The target was a glutaredoxin from Natranaeroarchaeum, a member of a family of small thiol redox proteins.

Target sequence: MSDPSITVYRLQACPFCERVIRTLDDLDLDYRSRFVEPMHSDRNVVKRVSGKRSVPALVDERTGVTMSESANIVEYLEGMYGGDT

Starting antibody Fv: VH: QVQLVQSGAEVKKPGSSVKVSCKVSGGSFSYYIYNWVRQAPGQGLEWMGRIIPISGTANYAQKFQGRVTITADESTSTAYMELSSLRSEDTAVYYCARQDDDYTLDIWGQGTMVTVSS VL: DIQMTQSPSSLSASVGDRVTITCQASQDIDDDLNWYQHKPGKAPNLLISDASKLKTGVPSRFSGSGSGTHFTFTISSLQPEDIATYYCQHNDFDYPITFGQGTKLEIK

Backbone model:
């Protein structure tokens, strides 16, 4: 499996991004990271994808979901991919 | 309910230092950013700097560079701001505020009055 | 650093008046601008995020608009309890946050 269906737009050392990455790891999910520009005004790719320059942003190609805000993303991942845990 | 509870008021002499604490209760500490904002009498809100506890990284407003140190202690869920070489102009109410990833400061401490007088 | 310039610095208006405060950023900040109300003796209170998103529980007479470098905050019908100083604020993870200098609002 070389092409994960989940992509996370993120910035290095971002605590909100780390929250999402930790959840993906805990759920044993494959994902691709796409690192954004440090300067907020330069983050045109994530703006085009999610409608906002904020990170983290998640794209799940399997479900068609695109979303922002780490708390929402964690809830989504646990609801969609969380088992009976 | 998340609350930010700050240490009590301080009276200081010029040239000394002050360290204000900001304890987080009722929620997670580590995955947020903690900011320090002050307001001198008759003045506006002034951002001083921030701490990112999970990395230990702090950033400071240029005006305070060299005089301010912002730290976090994850074991006590407490952020700290220390301002040195105090002047009368540093008399202000000092606030800590939590930042979530919606880029707002939505939860604030009650404020700590620091008075610098001869 | 991004500079935030508010106008006016102070304002007197009557109960029921429409009040408008503006904020200008020194560079394009998209819609990443917040509005706070600050009353004496209290911590600042977030009213509006992302230029126009009203925080839950904030009265609907408050509104915001704009993007890029020009932003507007409006109170559609001023109430006595709206006496405060109002601040715009830009916040970015990797950019120092800045507040406007504030607009002191008084009732005449």
């Amino acid at each position: 499996m070389s092409d994960p269906s989940i992509t996370v737009y993120r910035l290095q050392a971002c605590p909100f991004c780390e929250r999402v990455i930790r959840t993906l790891d805990d759920l044993d999910l494959d994902y691709r990271s796409r690192f954004v520009e440090p300067m907020h005004s330069d983050r045109n790719v994530v703006k085009r994808v999610s409608g906002k320059r904020s990170v983290p942003a998640l794209v799940d190609e399997r479900t068609g979901v695109t979303m922002s805000e780490s708390a929402n993303i964690v809830e989504y991942l646990e609801g969609m991919y969380g088992g009976d845990t | 309910q998340v609350q930010l509870v700050q240490s009590g008021a301080e009276v200081k002499k010029p040239g000394s230092s002050v360290k204000v604490s900001c304890k987080v209760s009722g929620g997670s500490f580590s995955y947020y950013i903690y900011n320090w904002v002050r307001q001198a009498p008759g003045q506006g809100l002034e951002w001083m700097g921030r701490i990112i506890p999970i990395s230990g990284t702090a950033n400071y407003a240029q005006k305070f560079q060299g005089r301010v140190t912002i730290t976090a202690d994850e074991s006590t869920s407490t952020a700290y701001m220390e301002l040195s070489s105090l002047r009368s102009e540093d008399t202000a109410v000092y606030y800590c505020a939590r930042q979530d990833d919606d880029y707002t400061l939505d939860i604030w401490g009650q404020g700590t009055m620091v008075t610098v007088s001869s | 650093d991004i500079q935030m310039t508010q106008s006016p610095s102070s304002l007197s208006a009557s109960v029921g008046d429409r009040v408008t405060i503006t904020c200008q950023a020194s560079q394009d900040i998209d819609d990443d601008l917040n509005w706070y109300q600050h009353k004496p003796g209290k911590a600042p209170n977030l009213l509006i995020s992302d230029a126009s998103k009203l925080k839950t529980g904030v009265p609907s007479r408050f509104s915001g608009s704009g993007s890029g470098t020009h932003f507007t905050f409006t109170i559609s019908s001023l109430q006595p309890e709206d006496i405060a100083t109002y601040y715009c604020q830009h916040n970015d993870f990797d950019y120092p946050i800045t507040f406007g200098q504030g607009t002191k609002l008084e009732i005449k």

The site combined a helical face, bearing Pro15, Phe16, Glu18, Arg19 and Arg22, with a neighboring stretch from Pro38 to Arg43, the basic pair Lys52 and Arg53, and Glu69 and Ser70. At the start, heavy-chain CDR-H1 and CDR-H2 covered the helical face and CDR-H3 reached Ser70. The light chain met Leu11, Cys14, the Pro38 stretch and the basic pair.

Binder residues carry the prefix H: or L: for their chain, and target residues carry none. Numbering runs sequentially along each chain. Each step was compared with the baseline, the best design up to that point. All structures and effects were computed, not measured by experiment.

## Step 1: H:Y103F/L:D30E

Applied to the baseline, H:Y103F/L:D30E was predicted to disfavor binding. H:Tyr103 in CDR-H3 had rested against Ser54, and L:Asp30 in CDR-L1 had formed salt bridges with Lys47 and Arg53. Removing a hydroxyl and lengthening an acid are conservative changes, yet the variant could not be placed reliably on the target, so the cause remained unclear. The starting design stayed as the baseline.

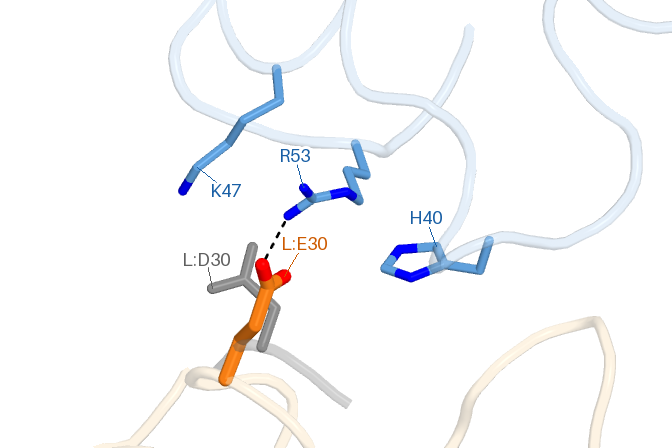
L:D30E beside His40, Lys47 and Arg53, with the old side chain in gray, the new one in orange and target residues in blue. Only one of the repeated predictions is pictured each time, with dashes for its possible hydrogen bonds; the description keeps to bonds found in a majority of the models.

## Step 2: H:Y32W/H:I54L

When H:Y32W/H:I54L was introduced, modelled binding stayed steady. In CDR-H1, H:Tyr32 had only grazed Pro15, Phe16 and Arg19, whereas the larger tryptophan packed against Phe16 and Arg19. In CDR-H2, leucine covered Pro15 and Glu18 as isoleucine had. The added aromatic surface brought no evident benefit, and neither mutation was kept.

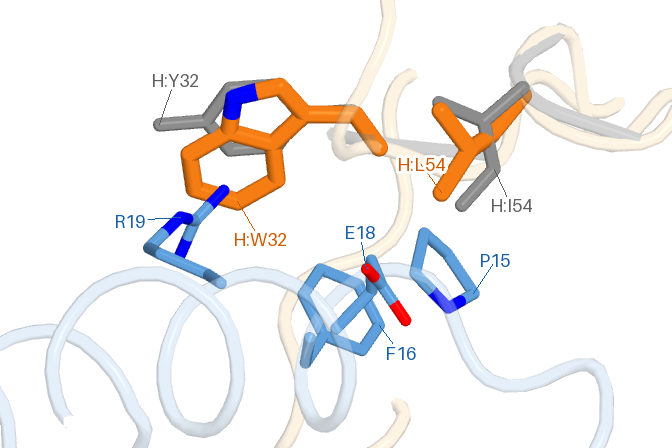
H:I54L and H:Y32W with Pro15, Phe16, Glu18 and Arg19.

## Step 3: L:D92E/L:D94E

Under L:D92E/L:D94E, predicted affinity held steady. Both CDR-L3 acids grew by a methylene. L:Glu92 still lay against His40, while L:Glu94 kept Pro38 and reached Leu11 but gave up the salt bridge to Arg43. Either that bridge contributed little or the new packing offset its loss. The baseline was unchanged.

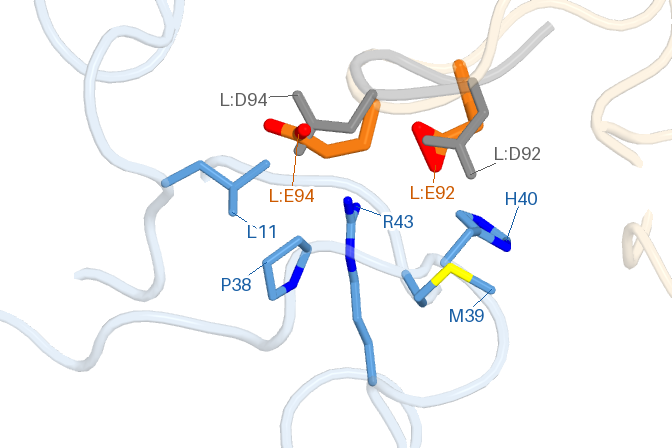
L:D94E and L:D92E with Leu11, Pro38, Met39, His40 and Arg43.

## Step 4: H:D100E/H:Y103S

Here H:D100E/H:Y103S kept computed binding level. Either acid at H:100 in CDR-H3 only skimmed Phe16, and H:Ser103 lost the tyrosine's contact with Ser54. CDR-H1 gained contacts with Arg19 while CDR-L3 lost packing on Leu11 and Pro38. The ring at H:103 therefore seemed dispensable, but the pair was not adopted.

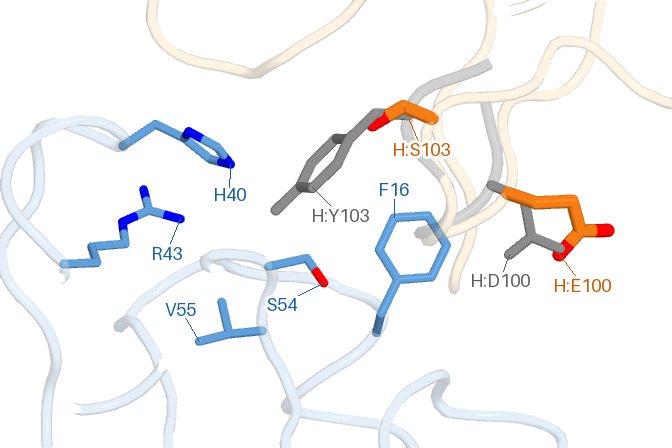
H:Y103S and H:D100E with Phe16, His40, Arg43, Ser54 and Val55.

## Step 5: H:D101E

The predicted effect of H:D101E was better target engagement than the baseline's. Like the aspartate, the glutamate in CDR-H3 packed against Phe16, Glu69 and Ser70 and hydrogen-bonded to the side chain and backbone of Ser70. It also brought its charge near Glu69, normally a cost.

Elsewhere, L:Asp30 gained Ser41 but lost its bridge to Lys47, and L:Asp92 gained Met39. H:Tyr103 left Ser54, and H:Tyr31 left Glu18. The longer side chain may have held Ser70 while letting the Fv settle more favorably. This variant became the baseline.

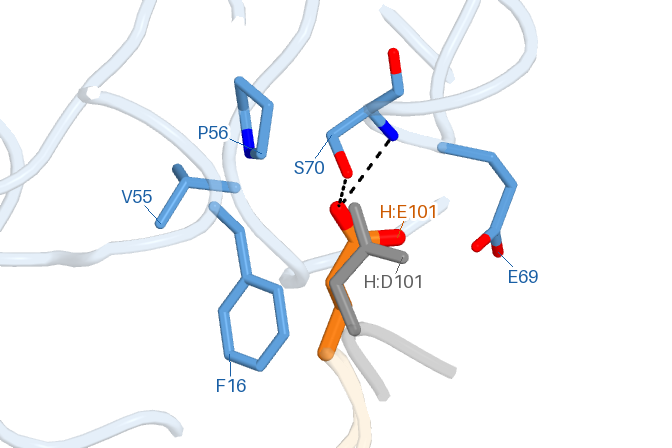
H:D101E with Phe16, Val55, Pro56, Glu69 and Ser70.

## Step 6: H:Y103L

Introduced into the binder, H:Y103L left predicted affinity about the same. H:Tyr103 now lay against His40, which leucine hardly reached, and the light chain lost some packing on Ser41 and Met39. The small effect again suggested that an aromatic ring mattered little here. The mutation was set aside.

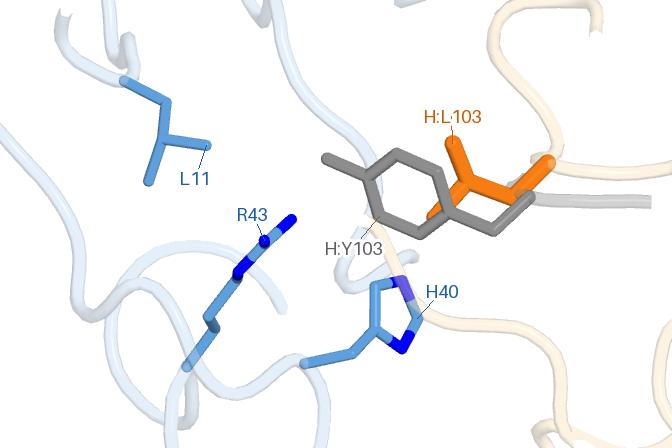
H:Y103L with Leu11, His40 and Arg43.

## Step 7: H:Y31K/H:Y32F

On this baseline, H:Y31K/H:Y32F strongly disfavored predicted binding. H:Tyr31 had packed against Arg19 and H:Tyr32 against Phe16, and no dependable pose emerged for the variant. A lysine facing Arg19 and Arg22 could have been repelled, although the lost hydroxyl at H:32 may also have mattered. Both tyrosines were retained.

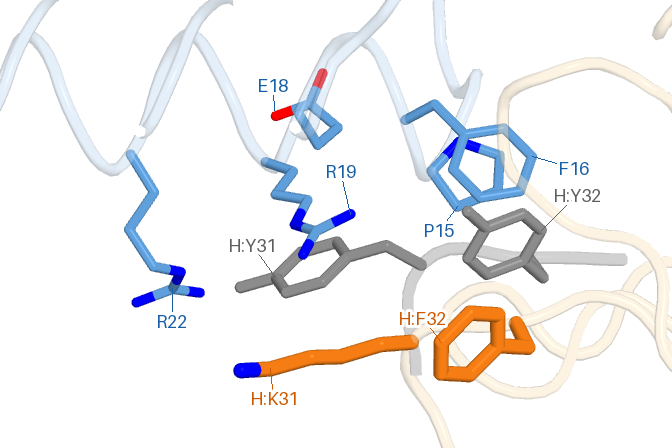
H:Y31K and H:Y32F with Pro15, Phe16, Glu18, Arg19 and Arg22.

## Step 8: H:Y103N/L:D92S

With H:Y103N/L:D92S in place, the models showed essentially unchanged binding. H:Asn103 made no lasting contact. L:Asp92 had packed against Met39 and His40 and hydrogen-bonded to the His40 backbone, whereas serine only brushed Pro38 and Met39. The contacts did not explain why these losses cost so little. The baseline stood.

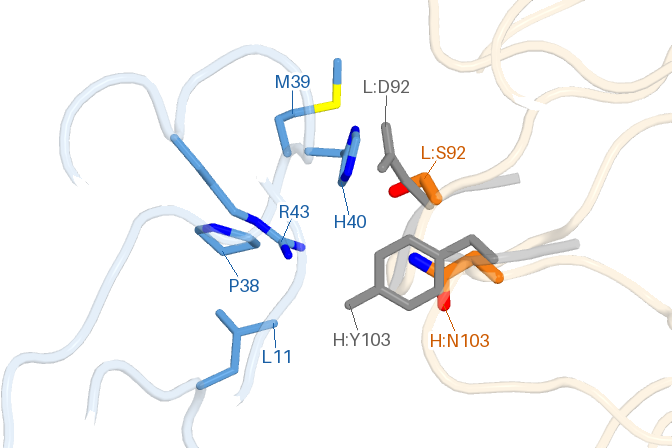
L:D92S and H:Y103N with Leu11, Pro38, Met39, His40 and Arg43.

## Step 9: H:I33R/L:F93L

Under H:I33R/L:F93L, predicted affinity fell sharply. H:Ile33 in CDR-H1 had covered Pro15 and Phe16, and L:Phe93 in CDR-L3 had covered Leu11 and Cys14. The variant had no trustworthy pose. Putting a charge against nonpolar rings and shrinking a hydrophobic side chain could each have harmed this patch, and their effects could not be separated. Both mutations were discarded.

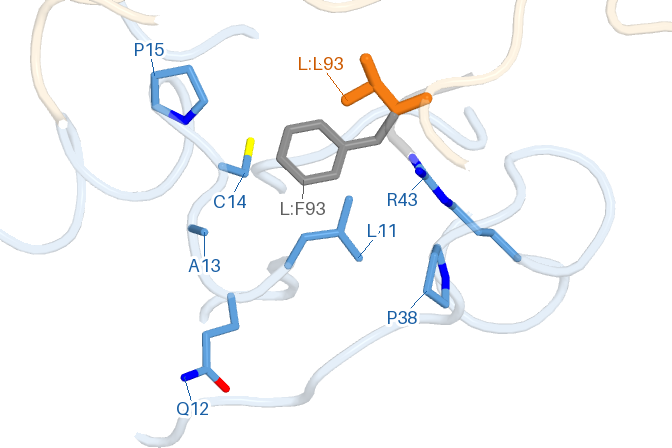
L:F93L, overlaid on the baseline pose, with Leu11, Ala13, Cys14, Pro15 and Pro38.

## Step 10: L:D92V

Here L:D92V lowered modelled binding. Valine still touched His40 but lost Met39 and the hydrogen bond to the His40 backbone. The pose shifted, bringing new light-chain salt bridges to Lys47 and Arg53 but pulling H:Tyr32 off Phe16 and H:Tyr103 off His40.

Serine had also lacked that hydrogen bond and was tolerated in step 8, so a branched, nonpolar side chain may have been the greater problem. L:Asp92 stayed.

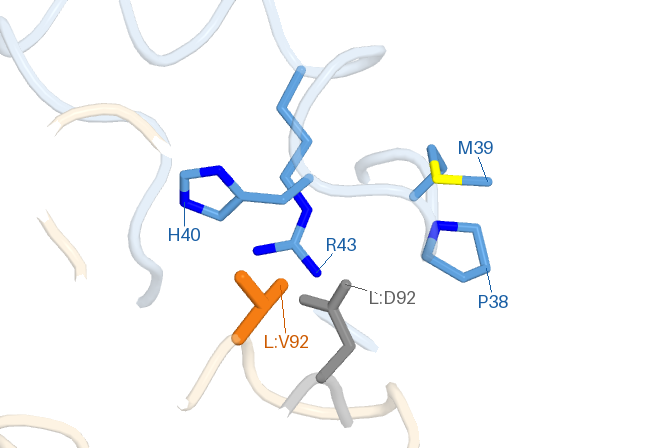
L:D92V with Pro38, Met39, His40 and Arg43.

## Step 11: L:D30T

After L:D30T, computed target engagement was comparable to the baseline's. Threonine preserved the packing against Ser41 but, being neutral, could not form the salt bridge to Arg53. That bridge apparently added little, as is common for ion pairs that compete with water. The mutation was not carried forward.

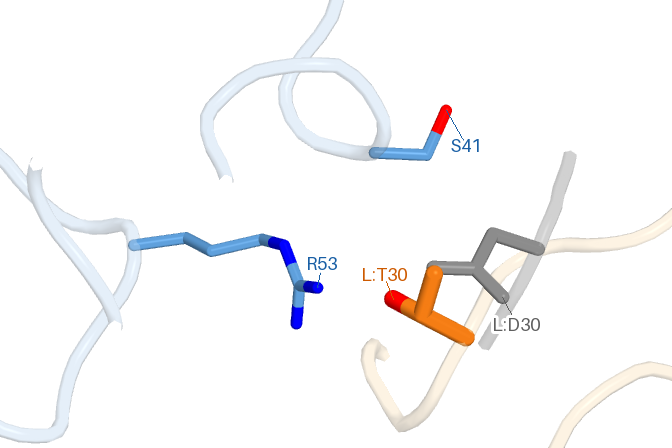
L:D30T with Ser41 and Arg53.

## Step 12: H:Y103E/L:D32N

Introduced together, H:Y103E/L:D32N improved predicted affinity. H:Glu103 traded the tyrosine's packing on His40 for a salt bridge to Arg43. In CDR-L1, L:Asn32 stayed against His40 without the aspartate's hydrogen bonds to His40 and the Ser41 backbone. L:Ile2 also reached Met39, the L:Asp28 backbone bonded to Ser41, and L:Phe93 gained Ala13.

An acid suited to Arg43 offered something that serine, leucine and asparagine at H:103 had not, though neither mutation was tested alone. Both entered the baseline.

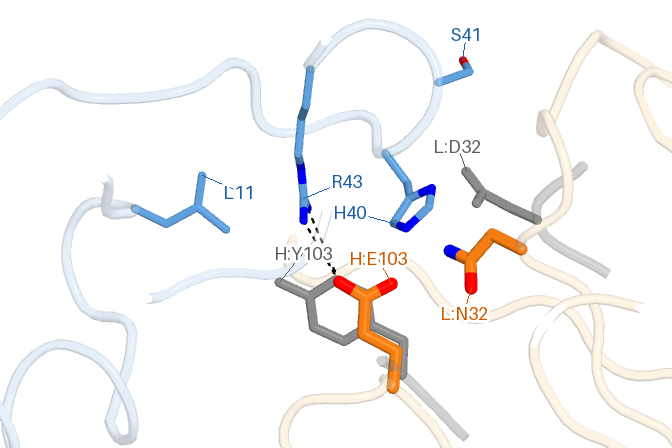
H:Y103E and L:D32N with Leu11, His40, Ser41 and Arg43.

## Step 13: H:E101N/L:N32D

Applied to the new baseline, H:E101N/L:N32D was expected to weaken binding. H:Asn101 removed the like-charge pairing with Glu69, kept the hydrogen bonds to Ser70 and added one to the Val55 backbone, but no longer packed against Ser70. The restored L:Asp32 still touched His40.

The light chain regained the Lys47 bridge while losing contacts with Ser41 and Ala13. Shortening H:101 or recharging L:32 could each have disturbed the fit, and neither was kept.

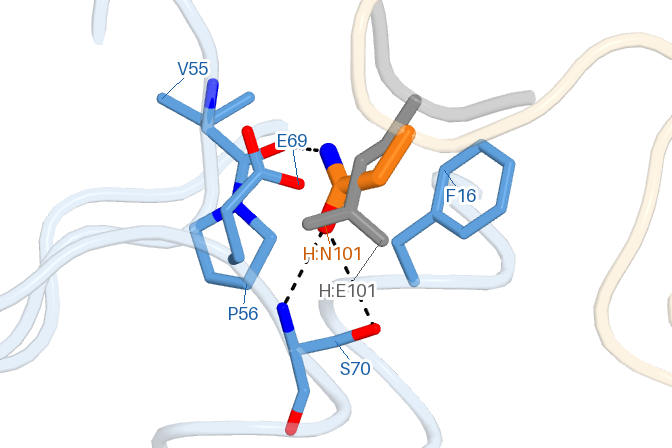
H:E101N with Phe16, Val55, Pro56, Glu69 and Ser70.

## Step 14: H:I54L/H:Q99E/L:D94G

When H:I54L/H:Q99E/L:D94G was introduced, predicted binding tightened. H:Leu54 kept Pro15 and Glu18 and extended to Arg22. H:Glu99 in CDR-H3 only skimmed Phe16, like the glutamine before it, and L:Gly94 gave up the contact with Pro38. The contacts from L:Ile2 and L:Asp28 also disappeared.

Leucine's reach or glycine's backbone freedom may have helped, but the step 2 pair containing H:I54L had been neutral, and the contacts gave no clear answer. All three mutations joined the baseline.

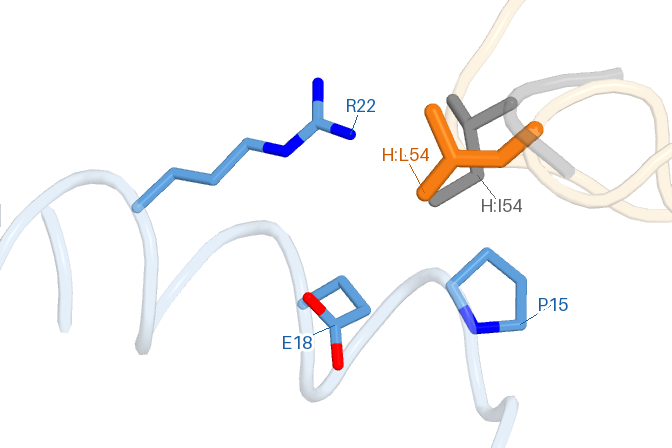
H:I54L with Pro15, Glu18 and Arg22.

## Step 15: H:E101V/L:D30Q/L:N32S

Under H:E101V/L:D30Q/L:N32S, computed affinity dropped steeply. The variant could not be positioned with confidence. Valine had no polar group to replace the bonds from H:Glu101 to Ser70, glutamine lacked the charge that paired L:Asp30 with Arg53, and serine offered His40 less surface than L:Asn32. Since L:D30T had been tolerated, the lost charge alone was an unlikely cause. The baseline was retained.

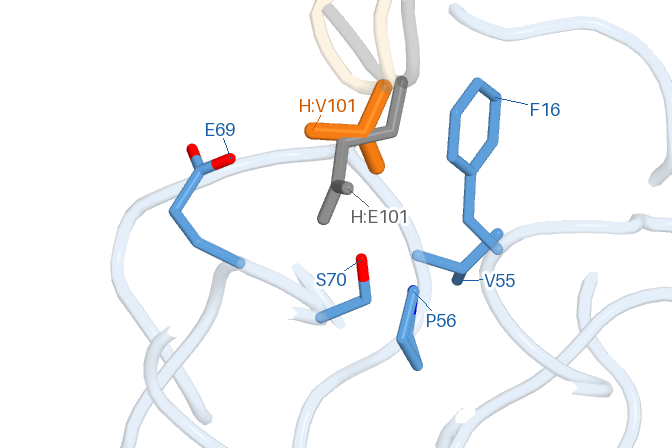
H:E101V with Phe16, Val55, Pro56, Glu69 and Ser70.

## Step 16: L:I29W/L:N91G

Here L:I29W/L:N91G raised predicted binding. L:Ile29 in CDR-L1 had grazed Ser41, and tryptophan only lightly touched His40 and Ser41. Neither residue at L:91 in CDR-L3 made steady contact. Nearby, however, L:Asp31 gained a hydrogen bond to His40, while H:Leu54 lost Arg22.

The benefit was probably indirect, with a larger side chain and a smaller one perhaps reshaping the light-chain loops around His40. Both were carried into the baseline.

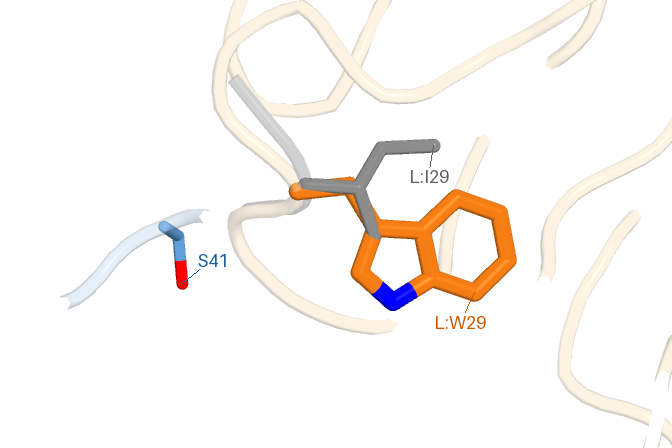
L:I29W with Ser41.

## Step 17: L:D50S/L:D92R

The computed effect of L:D50S/L:D92R was reduced target engagement. Position L:50 in CDR-L2 made no steady contact before or after. L:Arg92 abandoned Met39 and the His40 backbone, instead packing against Pro38 and bonding to its backbone, which put its positive charge near Arg43.

A hydrogen bond from H:Glu103 to His40 and the packing of L:Asp30 on Ser41 were also lost. Repulsion by Arg43 was a plausible cause, and the pair was dropped.

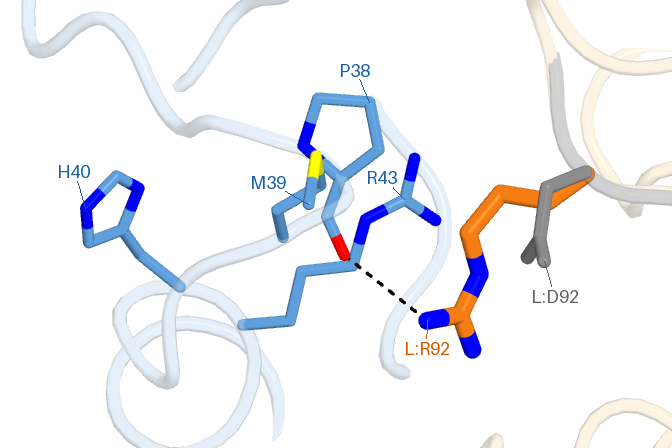
L:D92R with Pro38, Met39, His40 and Arg43.

## Step 18: L:D28E/L:N32G

Introduced into the binder, L:D28E/L:N32G compromised predicted affinity. In CDR-L1, L:Glu28 lost the aspartate's faint contact with Ser41, and L:Gly32 scarcely touched His40, against which asparagine had packed. L:Trp29 moved onto Met39 and His40 and H:Asp102 bonded to Ser54, but both H:Glu103 and L:Asp31 lost their hydrogen bonds to His40. The side chain at L:32 may have supported that polar network. Neither mutation was kept.

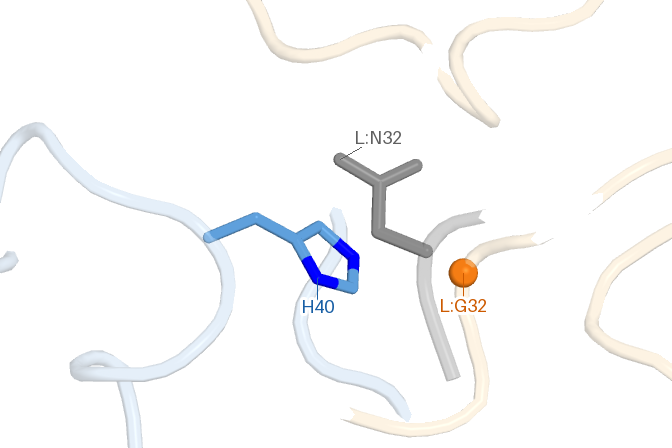
L:N32G with His40.

## What the target wants from a binder

The best design came from step 16 and was predicted to bind far better than the starting Fv, with a confidently modelled interface. It carried H:I54L/H:Q99E/H:D101E/H:Y103E and L:I29W/L:D32N/L:N91G/L:D94G.

Final design: VH: QVQLVQSGAEVKKPGSSVKVSCKVSGGSFSYYIYNWVRQAPGQGLEWMGRIIPLSGTANYAQKFQGRVTITADESTSTAYMELSSLRSEDTAVYYCAREDEDETLDIWGQGTMVTVSS VL: DIQMTQSPSSLSASVGDRVTITCQASQDWDDNLNWYQHKPGKAPNLLISDASKLKTGVPSRFSGSGSGTHFTFTISSLQPEDIATYYCQHGDFGYPITFGQGTKLEIK

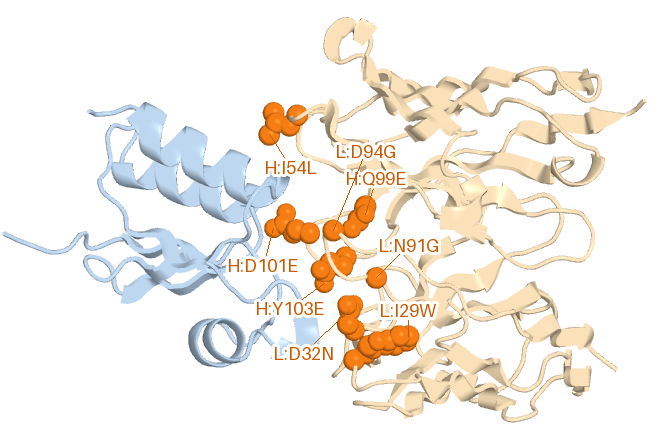
The final complex, with the target in pale blue, the binder in pale orange and side chains that differ from the start as orange spheres.

The predictions favored hydrophobic cover from Leu11 to Phe16, supplied by H:Tyr32, H:Ile33, H:Ile52, H:Leu54 and L:Phe93, with H:Tyr31 against Arg19 and Arg22 and L:Tyr95 against Met39. At H:101 they favored glutamate bonded to Ser70, despite the nearby Glu69. This was the only gain traced to a single mutation.

Around His40 and Arg43, the models preferred polar and acidic partners: H:Glu103, L:Asp31, L:Asn32 and L:Asp92. Bulk at L:29 with glycine at L:91 was also favored as a pair. H:Asp102 and L:Asp30 paired with Lys52 and Arg53, although the Arg53 bridge appeared optional.

The predictions argued against valine at L:92. Less certainly, because these came with other mutations, they argued against positive charges at H:31, H:33 or L:92, and against smaller side chains at H:101, L:32 or L:93.